# A nanobody against an Acinetobacter DUF1064 protein

The starting design is a nanobody that sits against a DUF1064 domain-containing protein from Acinetobacter, mainly through its CDR2 and CDR3 loops.

Target sequence: MTNYLSQSQIKRLVHQRDKKPKQPKYGNHKVLIDGKKVADSKHEYSRLCELKVLQRAGEIKELHTQVRYNLIPSQKICGEKVRGTDYIADFVYWTKDNQFICEDAKGHKTADYIIKRKLMKLIHNIDVVEV

Starting design: AVQLQASGGGFVQPGGSLRLSCAASGFTFSTYAMGWFRQAPGKEREFVSAIYGGSDLTYYADSVKGRFTISRDNSKNTVYLQMNSLRAEDTATYYCAAGRTGNIRLLEQYDYWGQGTQVTVSS

Predicted starting complex, target first:
Amino acid sequence: MTNYLSQSQIKRLVHQRDKKPKQPKYGNHKVLIDGKKVADSKHEYSRLCELKVLQRAGEIKELHTQVRYNLIPSQKICGEKVRGTDYIADFVYWTKDNQFICEDAKGHKTADYIIKRKLMKLIHNIDVVEV
Amino acid sequence: AVQLQASGGGFVQPGGSLRLSCAASGFTFSTYAMGWFRQAPGKEREFVSAIYGGSDLTYYADSVKGRFTISRDNSKNTVYLQMNSLRAEDTATYYCAAGRTGNIRLLEQYDYWGQGTQVTVSS
């Protein structure tokens, strides 16, 4: 007389629905040295170099790369612990006028990124600048 | 209801150490930036240190860099301020604050404030 599915039954149904492989619509031009990624793209690497020059010149300060922001904490969904969702900003820094800047230097905008950029504004009130 | 409860203040001699704690409830702690501000009598409230939600990124006022260390424990919903090499000019009421902001140095960008804890550094 039970009218519900177990967690394992739900997981099985979801897995079967999502079984089809997904292929990226486009890709980054990654920079690799000895098979290891040095930067996500030539564009990202070029921007890093520009920002380093600006910091040496005193136009920006406290430059950081690959800064993680938590958007959704971990939580339980249907009794299962589900990992949270993070956004990793390419660059953050302050201008000499003390404006906080958060940059994303990706050449291609995935659906995942688009959602995360909106969440950065909603959750942290941070405008992610596309460069 | 949101609560920020600061503790750990006290009296200490110059060169001493204190550790402040701020226990938070009533909001999703891990996504909020947490800041410490201080106010001496007759002075405006000033930024001391802050830490972003979900990030390793920390910031310090120039006057406390190298002496103070901010940290957070998301499992305990608590932010800490380790204060070393204390000086008389560090005497103030210390307030913790929580906000969703990229401009973590600006007190007006914080939504919630604790009641504060007194730190007194004197010979």

All structures and binding effects here are predicted, not measured. Numbering runs sequentially along each chain, without an antibody scheme, and residues belong to the binder unless labelled as the target's.

In CDR2, Y52 lies against target Y69 and F100, L57 against target H64 and V67, and Y59 against target E62 and W94. In CDR3, residues 100 to 102 hydrogen-bond to the backbone of target L122 and H124, while I104 and R105 rest on target W94. Both R105 and framework K65 form salt bridges with target E62.

## Side chains of CDR2 and CDR3

The first candidate, G53V+L57A, is predicted to diminish binding. G53 grazes target Y69, N70 and H124, where valine may crowd, and alanine removes much of the side chain that covers target H64 and V67. The candidate cannot be placed reliably, so either explanation is an inference.

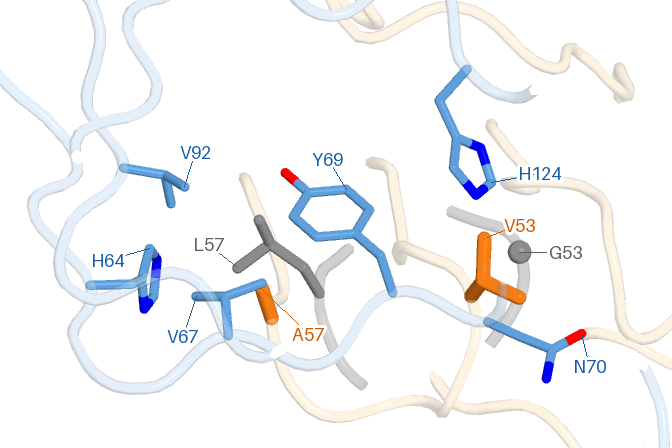
G53V+L57A near target H64, V67, Y69 and N70, with old side chains gray, new ones orange and target residues blue. In every panel, a dashed line is a polar contact in that particular model; the text goes by what most predictions agree on, which may be fewer bonds.

With I104L, computed binding goes down, and the binder's position becomes uncertain. Leucine matches isoleucine in size but branches farther from the backbone, suggesting that the fit against target W94 depends on shape as well as hydrophobicity.

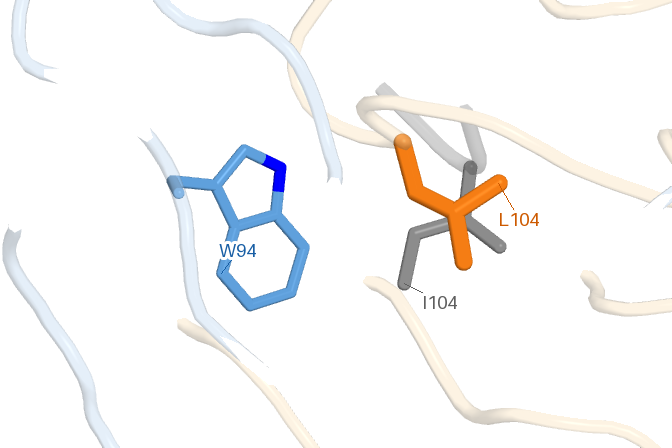
I104L beside target W94.

R105Y+Q109G is predicted to be damaging. Tyrosine removes a positive charge near target K61, but cannot replace the salt bridge to target E62. Q109 only brushes target N125. The salt bridge is a plausible cause, though the mutations are not separated and no dependable complex emerges.

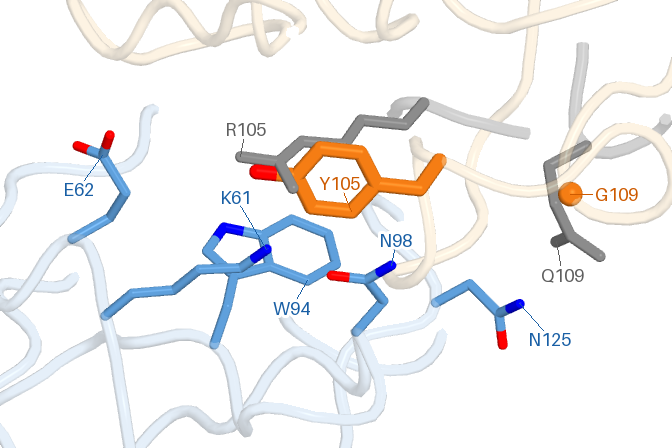
R105Y+Q109G with target K61, E62, W94 and N125.

## Around target L122 to H124 and Y69

R100L is predicted to diminish binding. Arginine hydrogen-bonds to the backbone of target L122 and lies along target I123 and H124. Leucine's side chain cannot donate that bond, which may explain the result, although its own contacts are unresolved.

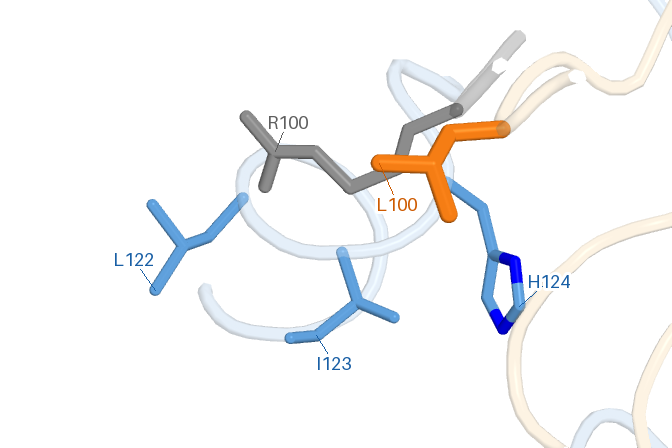
R100L beside target L122, I123 and H124.

For Y59K+R100T, computed binding goes down. Lysine removes the ring lying on target E62 and W94, and threonine probably cannot match arginine's reach toward target L122. With no trustworthy placement, the blame cannot be divided.

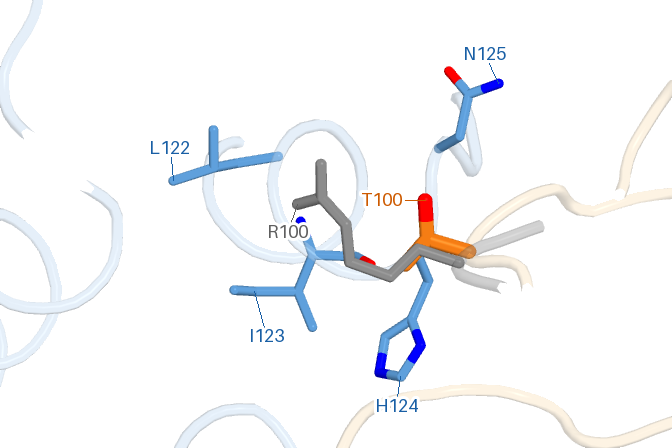
R100T beside target L122 to N125.

Y52H+G99A is predicted to boost binding greatly, and becomes the working design. Histidine keeps the ring contacts with target Y69 and F100 and adds a hydrogen bond to that tyrosine. Nearby, G54 gains a backbone hydrogen bond with target N70 and S55 settles against target Y69, while G102 loses its bond to target H124. The smaller ring may let CDR2 sit closer. Position 99 makes no lasting contact before or after, but alanine could stiffen CDR3, so neither mutation earns sole credit.

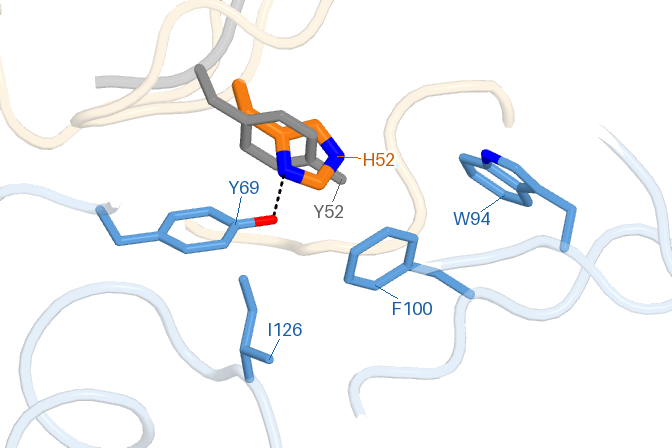
Y52H among target Y69, W94, F100 and I126.

## The middle of CDR3 and the CDR2 turn

I104P is predicted to be strongly damaging. Proline still touches target W94, but neighbouring N103 shifts its hydrogen bond from the backbone of target F100 to that of target N98. Proline's constrained backbone may reshape the loop, a cost that one preserved contact would not offset.

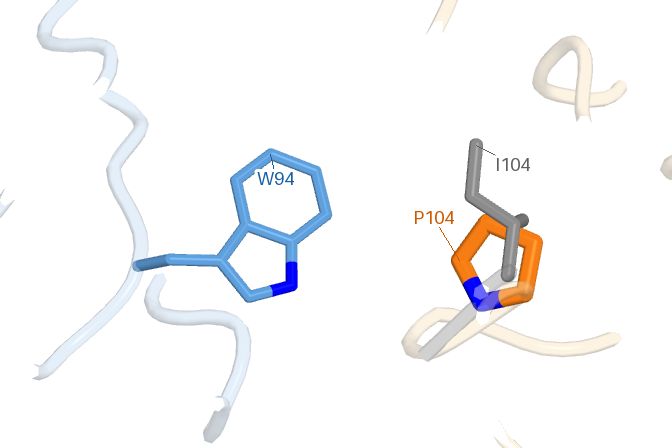
I104P beside target W94.

Computed binding goes down sharply with G54L+R100W. In the working design, G54 pairs backbone to backbone with target N70, and R100 bonds to the backbone of target L122 and I123. Leucine may strain a turn suited to glycine, and tryptophan lacks arginine's multiple donors. No reliable arrangement is found to check either idea.

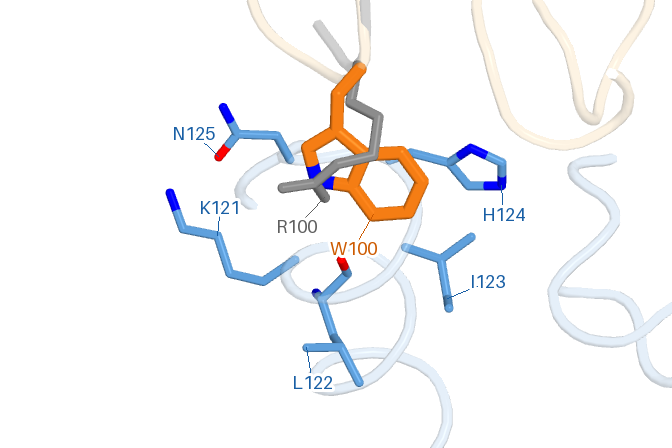
R100W laid onto the earlier design's pose, beside target K121 to N125.

L57H+R100Y is predicted to diminish binding greatly, leaving the binder's placement in doubt. Histidine makes the side chain facing target H64 more polar, and tyrosine is unlikely to reproduce arginine's bonds to target L122 and I123. Either change could be responsible.

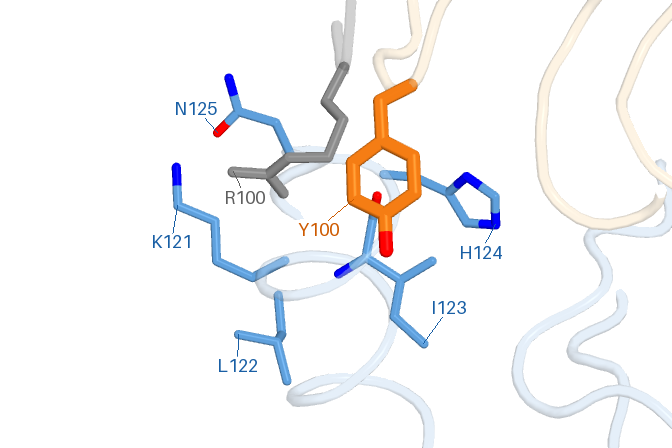
R100Y beside target K121 to N125.

With L57Y+G102M, computed binding goes down steeply. A larger ring replaces the leucine at target H64, and methionine adds bulk where G102 skims target W94, F100 and H124 to I126. Crowding is plausible at both sites, but the modelled complex is too uncertain to show it.

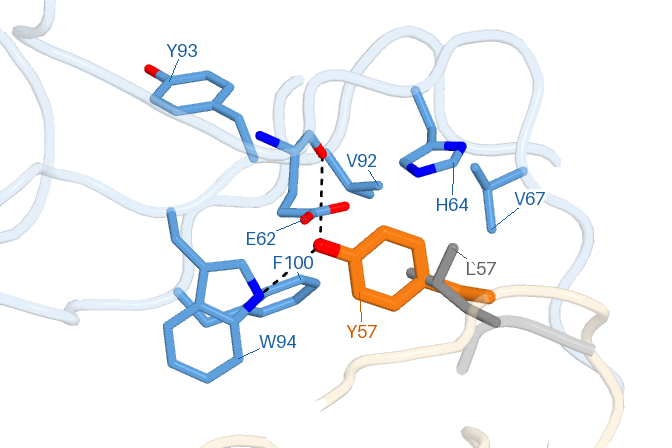
L57Y near target H64, V67, V92 and F100.

## The patch around target W94

N103G is predicted to be very damaging. Asparagine's hydrogen bond to the backbone of target F100 disappears, leaving glycine in only faint contact with target W94 and F100. Y59 also loses a hydrogen bond to target W94. This single mutation suggests that asparagine anchors the loop, although glycine's flexibility may add to the cost.

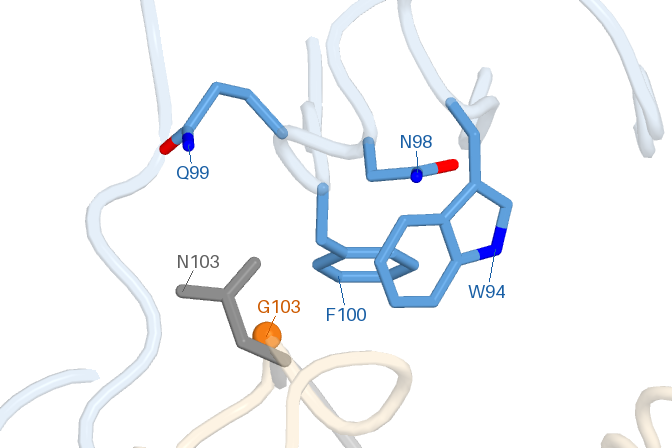
N103G near target W94, N98, Q99 and F100.

S55T+R105E is predicted to diminish binding severely. Threonine stays against target Y69 and adds a bond to the backbone of target R68. Glutamate gives up arginine's contacts with target E62 and W94 and bonds to target N98 instead. T101 gains contacts, but I104 leaves target W94 and Y59 loses its hydrogen bond there. Repulsion from target E62 is a likely contributor, though the charge reversal is not tested alone.

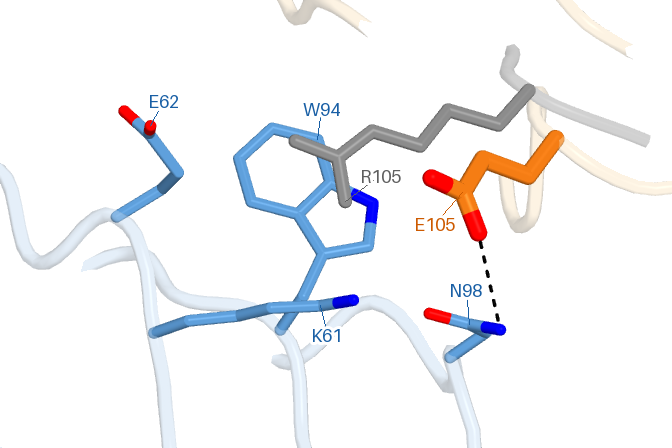
R105E with target K61, E62, W94 and N98.

I104V is predicted to be advantageous and is carried forward. Valine keeps the contact with target W94, while Y59 loses its hydrogen bond to that residue, so the contacts do not explain the gain. Valine and isoleucine both branch at the beta carbon, unlike leucine and proline. The site may prefer that shape, with the smaller version fitting more easily.

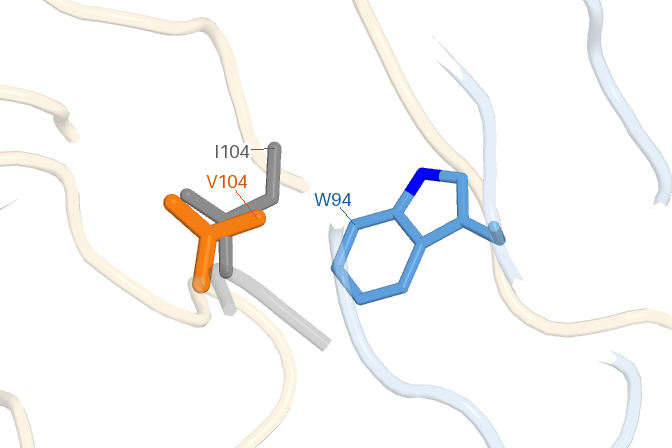
I104V beside target W94.

## The rim of the interface

E108S is predicted to be tolerated, with computed binding essentially unchanged. Neither side chain engages the target consistently, which fits a position whose charge matters little. The working design keeps E108.

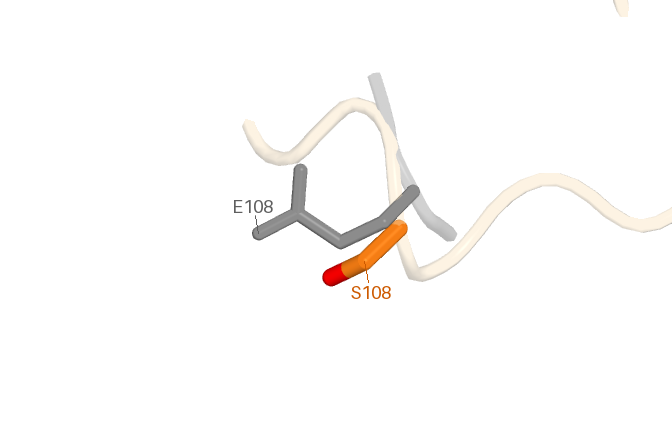
E108S, with no target residue close enough to be drawn.

For S30W+S55D, computed binding goes down substantially, and no convincing complex is obtained. Tryptophan adds a large ring to CDR1 where S30 just reaches target P73, and aspartate puts a charge where S55 meets target Y69. Crowding or the cost of burying that charge could account for the loss.

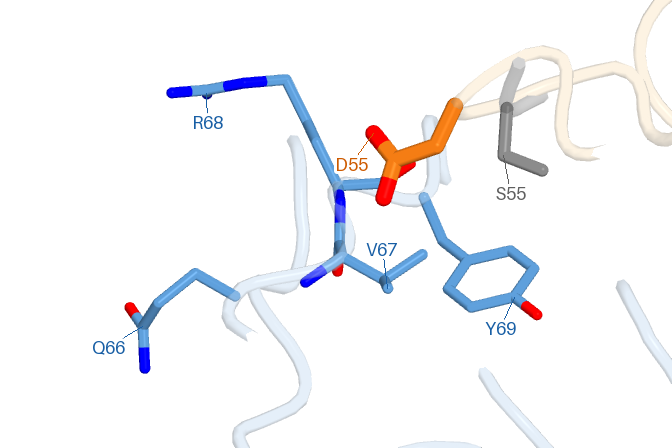
S55D laid onto the earlier design's pose, beside target Q66 to Y69.

With L106G+Q109N, computed binding goes up, and both mutations join the working design. Position 106 has no persistent target contact in either form, and shortening Q109 removes a hydrogen bond to target N125. The gains appear elsewhere: S55 bonds to the backbone of target R68, L57 reaches target F100, and the R100 backbone bonds to target N125. The pair may let the loops settle differently, but their separate roles are unknown.

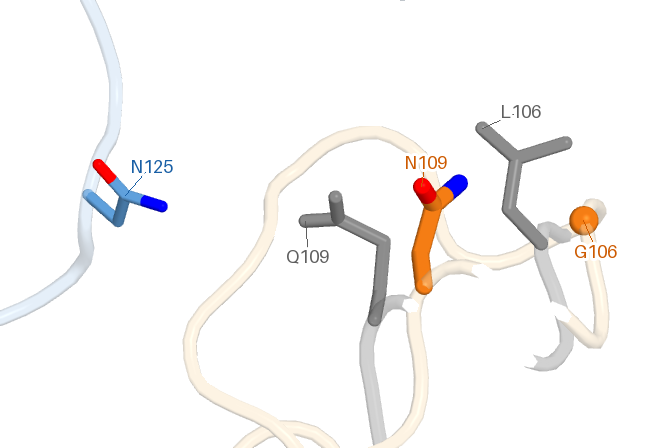
L106G+Q109N with target N125.

## The whole interface

The best design carries Y52H+G99A+I104V+L106G+Q109N. It is predicted to bind far better than the starting design, and its interface is modelled with confidence.

Final design: AVQLQASGGGFVQPGGSLRLSCAASGFTFSTYAMGWFRQAPGKEREFVSAIHGGSDLTYYADSVKGRFTISRDNSKNTVYLQMNSLRAEDTATYYCAAARTGNVRGLENYDYWGQGTQVTVSS

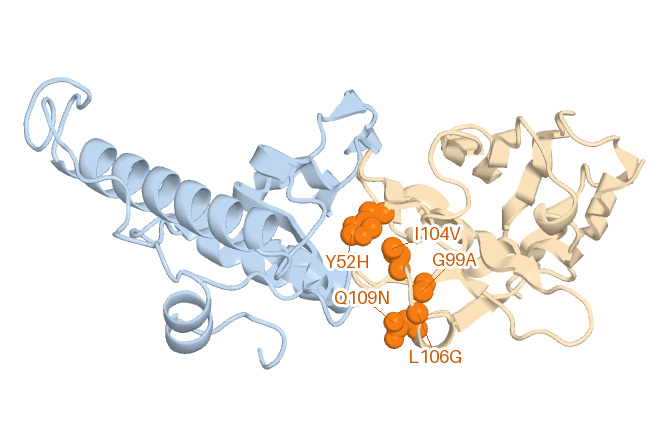
The final complex, with the target pale blue, the binder pale orange and side chains that differ from the start as orange spheres.

In CDR2, the predictions favor a compact, hydrogen-bonding ring at position 52 against target Y69 and F100, tested only together with A99. Small residues at 53 to 55 accompany bonds to the backbone of target R68 and N70. Leucine at 57 covers target H64, V67, V92 and F100, while tyrosine at 59 meets target E62 and W94.

In CDR3, they favor arginine at 100 to reach the backbone of target L122 and I123, asparagine at 103 for the backbone of target F100, and a small beta-branched side chain at 104 against target W94. Positive charges at 105 and framework position 65 pair with target E62, and the backbones of T31 and T101 hold target H124. Positions 106, 108 and 109 offer room for change.

The predictions argue against replacing R100, stripping the side chain from N103, or putting leucine or proline at 104. Less directly, because the evidence comes from paired mutations, they discourage bulk at glycines 53, 54 and 102 and negative charge at 55 or 105.